# A minibinder against a Bacteroidales cyclic nucleotide-binding domain

The binder covers a surface formed by the target's N-terminal segment, a nearby helix and several adjoining strands. The target is a cyclic nucleotide-binding domain-containing protein from Bacteroidales, possibly just one domain of it. All structures and binding outcomes here come from calculation, and none from measurement.

Target sequence: MDSMYDVLLQLPIFQGVSRNKISELIEKMKFHFLKYPDGEKIVTSGEECNHLKFLISGEIRSELITQNEKMRITELIQAPNVIAPDHLFGRDTYFPANLYAVGTVGIMQIEKASVIQMLQEEPIFLINLLNILSRRSQKALESFTALSSNDLKERLAFWVLSLTQQKSVDIRIICKQKDLYAFFGVQRSVFLSTLDELKEDGIIDYNAKEIIILDRSRLKDMLLGTSKDDF

Starting binder, 80 residues: SLYEKVKQEIKKQVPGLSAEILIVIIEDIFYVYLTAEDLTKEFKKVLEEEFPELSPEQKKKILEIAKKAWEEMEKEAKNN

Predicted starting complex, target first:
């Protein structure tokens, strides 16, 4: 049986942290342990983010709805994982997506004030969090600049990968085809030809209502340069 | 905090445990809550397999403390 320590060490914020330090923090800080049954909504998009949340057990379906509400991107996030660490601090601290439990889900969470105390007292957590946030910012900039590519496969890949988490499974883009090829600024025939190529390669499947990412790793291989490891 | 409440209760009912053993027991109480389908069955297994140095009486007391902690965790979830 895995231990709590073994699970937490897989999370970037706990990298390089000793067992004794993790145990000390759990004792000292006000951690909460929450269990959600299958299908229960864990957070609503736009809800204020007052806790740093760790997915310890189970799976979460994330639902990201675009501002114009024409596109929905869903993914299955597996434990262990951290939930929206980049939305805990800053000017606007709201969850960006709806999160639903798939099967029974176990969450460990800590209030924002306790996170601040943890960062002040233990420099390793501060550095780990800064690295997490910096990598997310660098990924966002790279994805934005890559969307200018003349290669639709590459643009689609960067777009999907920037909106989803590493090692995510069952990624779905739920959108009318016309809204999607209008978004990418291409003709329907070019769009569908591109999807057909990806489907033939076994990377995606699609129908009139959605695109399903069958192999996120192979989609990532379409990216140029060494930074693709961050996707 | 619930961690501290559980810690103090174990110290009261099962005196003489090393700090290291106490810490691992408490962490296992929380980990079982988050991961197991049958909490009591899984925690009994943990106590037998990982803490053979504990007497049957000590294990029984720790299990009852764990059950109360799990009830408190469930209550907190409903208040969120």
């Amino acid at each position: 049986m895995d231990s709590m320590y073994d699970v937490l060490l897989q999370l970037p914020i706990f990298q390089g942290v000793s067992r004794n330090k993790i145990s000390e923090l759990i004792e000292k800080m006000k951690f909460h342990f929450l269990k959600y049954p299958d299908g229960e909504k864990i957070v609503t998009s736009g809800e204020e983010c007052n806790h740093l949340k760790f997915l310890i057990s189970g799976e979460i379906r994330s639902e990201l709805i675009t501002q114009n509400e024409k596109m929905r991107i869903t993914e299955l996030i597996q434990a262990p994982n951290v939930i929206a660490p980049d939305h805990l601090f800053g000017r606007d601290t709201y969850f960006p997506a709806n999160l639903y439990a798939v099967g029974t889900v176990g969450i460990m969470q800590i209030e924002k004030a306790s996170v601040i105390q943890m960062l002040q007292e233990e420099p390793i957590f501060l550095i780990n969090l800064l690295n997490i946030l910096s990598r997310r910012s660098q990924k966002a900039l790279e994805s934005f600049t890559a969307l200018s590519s003349n290669d639709l496969k590459e643009r689609l890949a960067f777009w999907v990968l920037s909106l989803t988490q590493q090692k995510s499974v069952d990624i779905r883009i739920i959108c009318k085809q016309k809204d999607l090829y209008a978004f990418f600024g291409v003709q329907r025939s070019v769009f569908l030809s591109t999807l057909d190529e990806l489907k033939e390669d076994g990377i995606i499947d699609y129908n009139a209502k959605e695109i399903i990412i069958l192999d996120r790793s192979r989609l990532k291989d379409m990216l140029l340069g060494t930074s693709k490891d961050d996707f | 905090s619930l961690y501290e409440k559980v810690k103090q209760e174990i110290k009261k009912q099962v005196p003489g445990l090393s700090a290291e053993i106490l810490i691992v027991i408490i962490e296992d109480i929380f980990y079982v809550y988050l991961t197991a389908e049958d909490l009591t069955k899984e925690f009994k297994k943990v106590l037998e397999e990982e803490f053979p140095e504990l007497s049957p009486e000590q294990k029984k007391k720790i299990l009852e403390i764990a059950k109360k902690a799990w009830e408190e965790m469930e209550k907190e979830a409903k208040n969120n």

Each step makes one or two swaps in the binder and is compared with the incumbent, the best design so far.

## Contacts with the target's helical face

Step 1 combines K7L and A36L, for a large predicted loss. In the incumbent, K7 on helix 1 forms a salt bridge with target E27, and loop residue A36 hydrogen-bonds through the backbone to target K35. The variant cannot be placed reliably, and neither swap can be singled out.

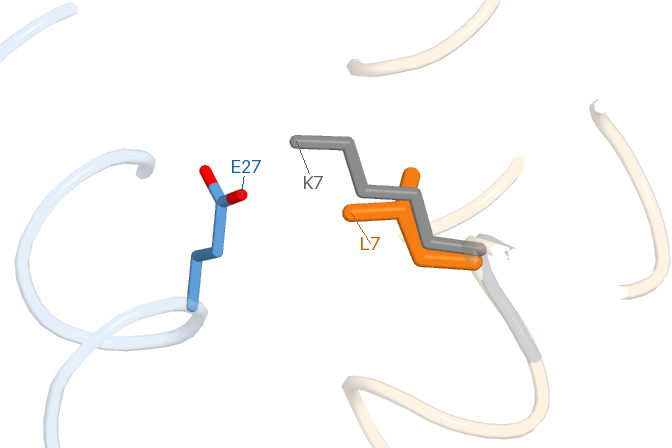
K7L near target E27, with the variant overlaid on the earlier pose; close-ups show old side chains gray, new ones orange and target residues blue. Dashes in these pictures mark polar contacts in a single prediction; the text counts only contacts that most of the models share.

In step 2, E27Y on helix 2 is predicted to bind more weakly. The glutamate pairs with target R19 and hydrogen-bonds to target S23. Tyrosine instead lies against target M4, Y5 and I26 and hydrogen-bonds to the target's I22 backbone, which apparently does not repay the lost charge pair.

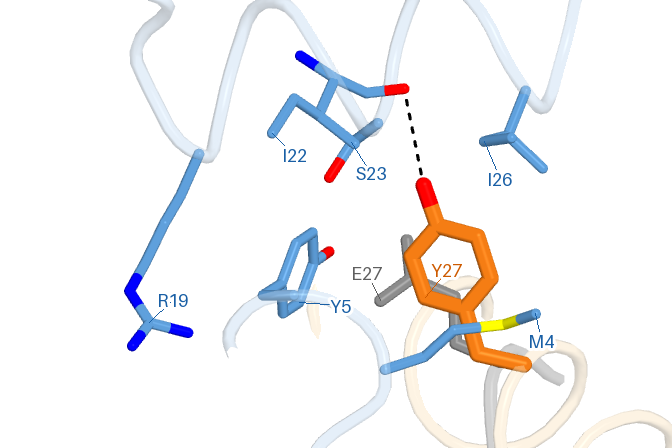
E27Y with target M4, Y5, R19, I22, S23 and I26.

Step 3, E27H with E76H, ranks lower. H27 keeps the hydrogen bond to target S23, and H76 on helix 4 keeps the one to target H32. The salt bridge to target R19 disappears again, making it the likelier cause.

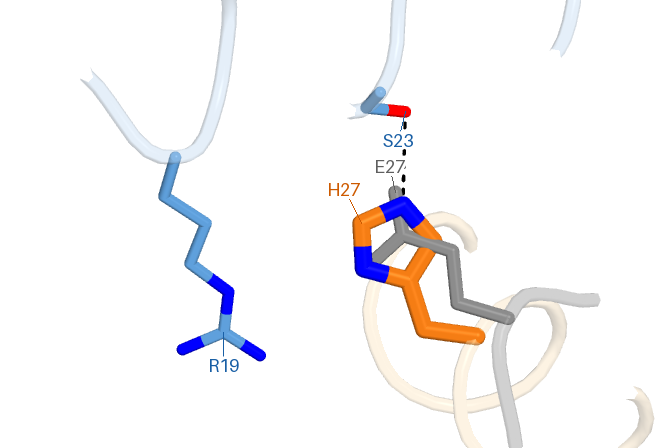
E27H beside target R19 and S23.

Y3K, step 4, is strongly disfavored by the calculation. The helix 1 tyrosine rests against target I26 and E27, and with lysine the model finds no dependable binding arrangement. A flexible, charged chain probably cannot replace the ring's broad surface.

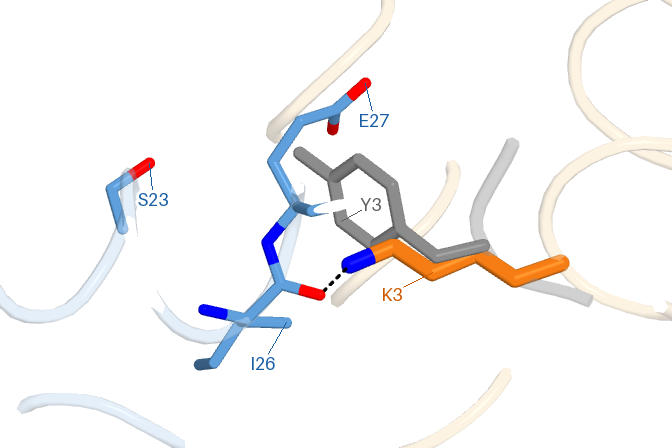
Y3K near target S23, I26 and E27.

## Helix 2 and the target's strands

Step 5 pairs L34V with A36D and is expected to reduce affinity. Valine keeps leucine's partners, target F33, I56 and G106, and adds a backbone hydrogen bond to target S57, while binder T35 loses its contact there. D36 retains the backbone bond to target K35. A shorter side chain may fill the hydrophobic patch less well, but the aspartate could also be responsible.

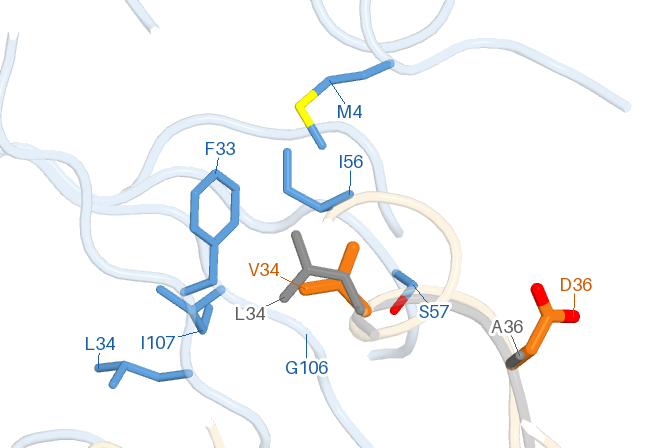
L34V and A36D, with target M4, F33, L34, I56, S57, G106 and I107.

V24D in step 6 leaves the ranking about level. The helix 2 valine only grazes target R19, whereas aspartate forms a salt bridge with it. A second acid may add little to an arginine already paired with binder E27. The swap is not kept.

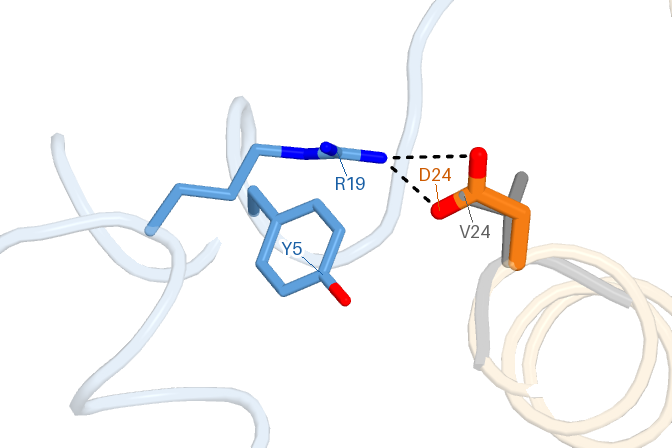
V24D beside target Y5 and R19.

Step 7, Y33N plus A77E, brings a large predicted loss. Binder Y33 lies along target F33 and K35, with a backbone hydrogen bond to the latter, while A77 on helix 4 only brushes target L34 and K35. The variant's placement is uncertain. Removing the ring is the more plausible cause, though it is not tested alone.

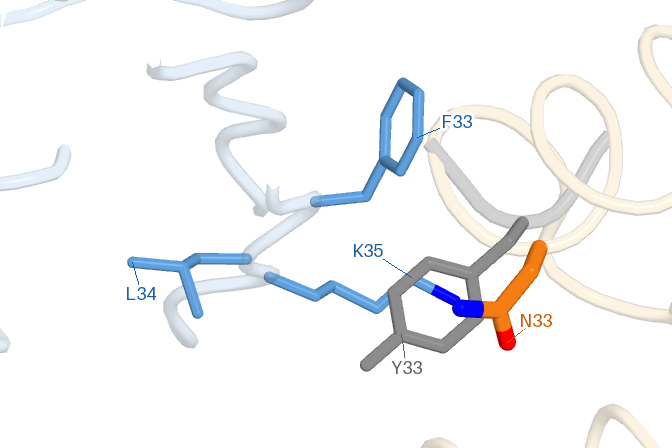
Y33N near target F33, L34 and K35.

With L39V in step 8, predicted binding is essentially unchanged. Either side chain on helix 3 just skims target K35, and a new contact between binder F30 and target M4 brings no evident benefit. The incumbent stays.

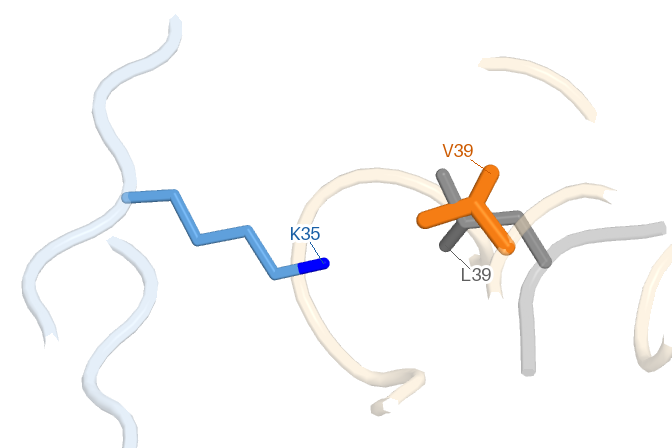
L39V next to target K35.

## The flanking helices and the target's N-terminal region

Step 9 makes K7G and E76D, a predicted gain, and becomes the incumbent. Glycine gives up the salt bridge to target E27, and the shorter D76 loses the hydrogen bond to target H32. Elsewhere, binder I23 settles against target R19 and S23, binder E27 meets target M4 but loses its bond to target S23, and binder E4 no longer has a like-charge clash with target E27. This resettling may explain the gain, though neither swap can be credited alone.

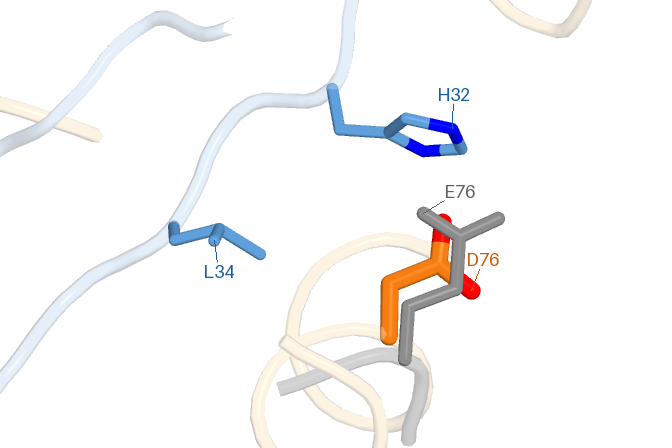
E76D near target H32 and L34.

K5R with E27L, step 10, ranks lower. Binder position 5 has no lasting contact either way. L27 reaches target Y5 and I26 but cannot form a salt bridge with target R19, and binder S1, E4 and I23 lose contacts too. As with tyrosine and histidine, the missing acid is the likely problem.

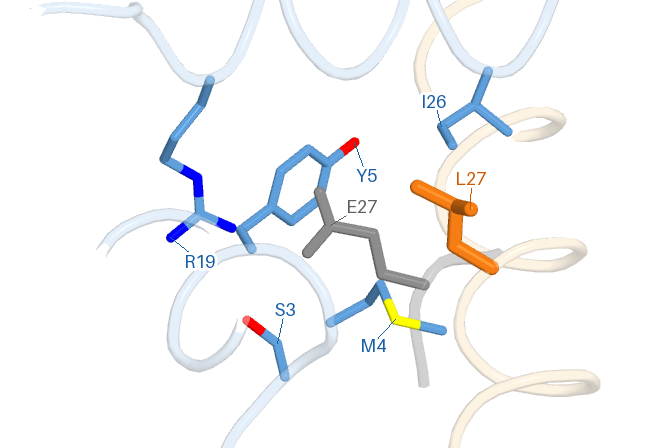
E27L with target S3, M4, Y5, R19 and I26.

In step 11, S1L and V24T are expected to reduce affinity sharply. Leucine trades serine's hydrogen bond to the target's E27 backbone for contact with target K30. T24 hydrogen-bonds to target R19, but binder I23 and E27 no longer press against that arginine, and binder E4 leaves target E27. Either swap could be disturbing this region.

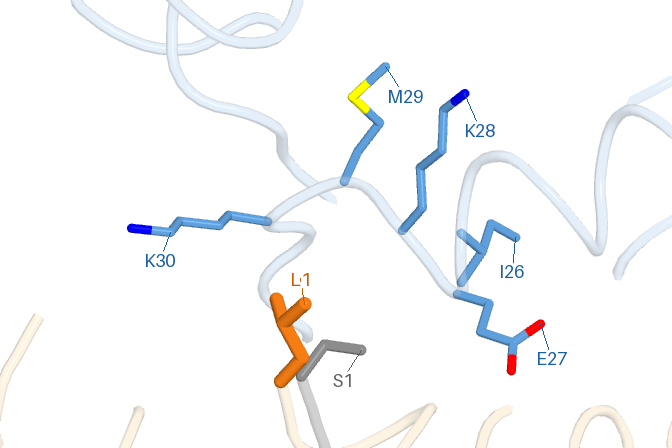
S1L beside target I26, E27, K28, M29 and K30.

Step 12, Y31R with A77K, is disfavored by the calculation. Y31 on helix 2 nestles among target M1, D2, S3, M4, V7 and I56, while arginine keeps only target M1 and S3. K77 gains contacts with target L34, K35 and Y36 and a salt bridge with target E40. These seemingly fail to offset the lost aromatic packing and loosened contacts around target R19.

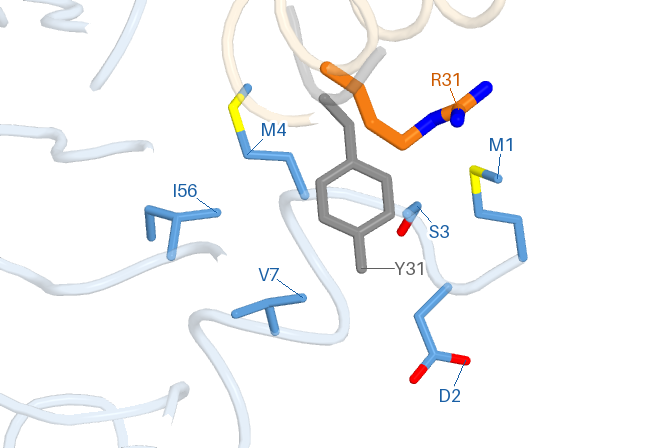
Y31R among target M1, D2, S3, M4, V7 and I56.

## The edges of the interface

T35A in step 13 is predicted to bind more tightly and is carried forward. Threonine, at the end of helix 2, sits against target S57, which alanine hardly reaches. The contacts do not explain the gain.

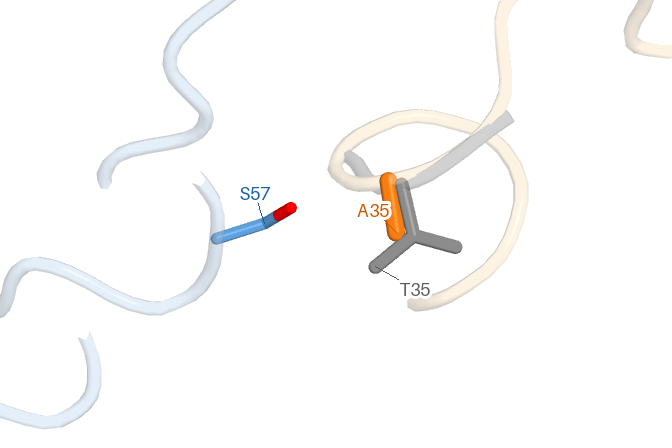
T35A beside target S57.

Step 14 introduces E4L and V24N, for a predicted loss. L4 largely withdraws from target E27. N24 hydrogen-bonds to target R19, while binder E27 loses its close packing there and meets target Y5. The pattern recalls step 11, but again the swaps are not separated.

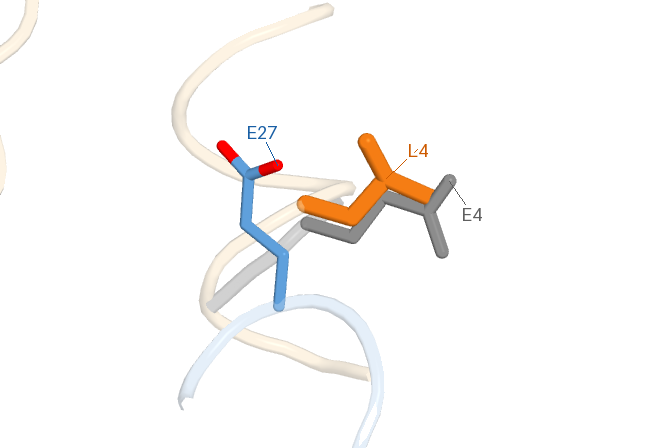
E4L near target E27.

I23N, step 15, ranks far lower. The helix 2 isoleucine lies against target R19 and S23, whereas asparagine makes only glancing contact with that serine. Binder E27 also fits less closely against the arginine, suggesting that a nonpolar side chain here supports the whole cluster.

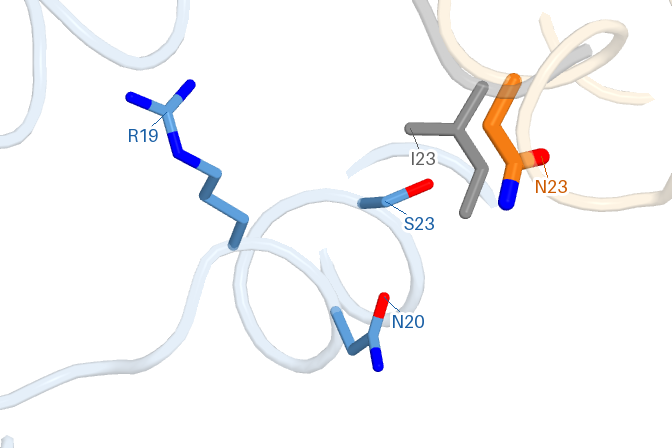
I23N with target R19, N20 and S23.

Step 16, A35Y with N80L, is favored by the calculation and becomes the incumbent. Y35 only brushes target M1 and S57. At the binder's C-terminus, asparagine's faint contact with target H32 gives way to leucine resting on target L34. Binder S1 moves against target E27, while Y31 loses target M1 and D2. The leucine pairing is a plausible source of the gain, but is not isolated.

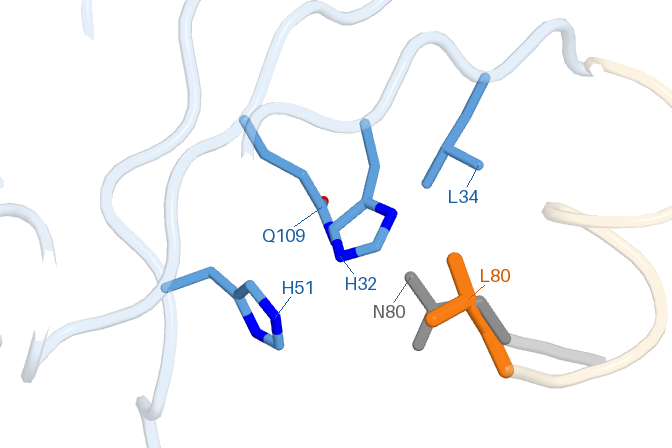
N80L with target H32, L34, H51 and Q109.

## The assembled interface

The best design carries K7G, T35Y, E76D and N80L. It ranks far higher than the start, with a confidently modelled interface in which binder D76 hydrogen-bonds to target H32.

Final binder: SLYEKVGQEIKKQVPGLSAEILIVIIEDIFYVYLYAEDLTKEFKKVLEEEFPELSPEQKKKILEIAKKAWEEMEKDAKNL

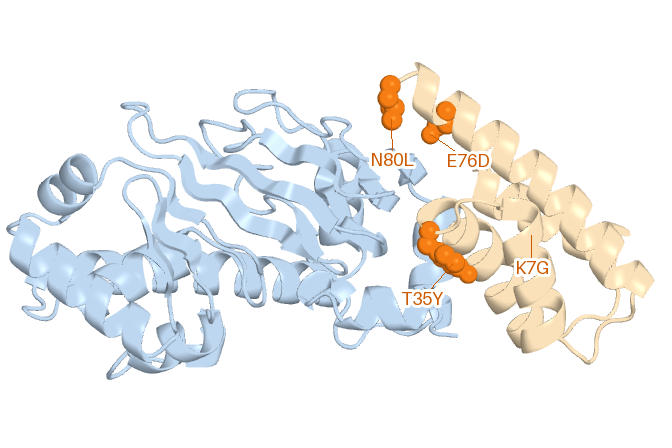
The final complex, with the target pale blue, the binder pale orange and side chains that differ from the start as orange spheres.

On the target's helical face, the predictions favor an aromatic ring at binder position 3 against target I26 and E27, a nonpolar side chain at 23 against target R19, and an acid at 27 to pair with that arginine. With less certainty, since the evidence comes from paired swaps, they favor tyrosine at 31 by target M4, V7 and I56, tyrosine at 33 along target F33 and K35, and leucine at 34 against target F33, I56 and G106. Leucine at 80 may usefully cover target L34, while position 35 accepts small and large side chains.

The calculations argue against removing the acid at 27, or replacing the packing residues at 3, 23, 31 and 33 with polar or charged ones. No design with an added polar bond from position 24 to target R19 ranks higher.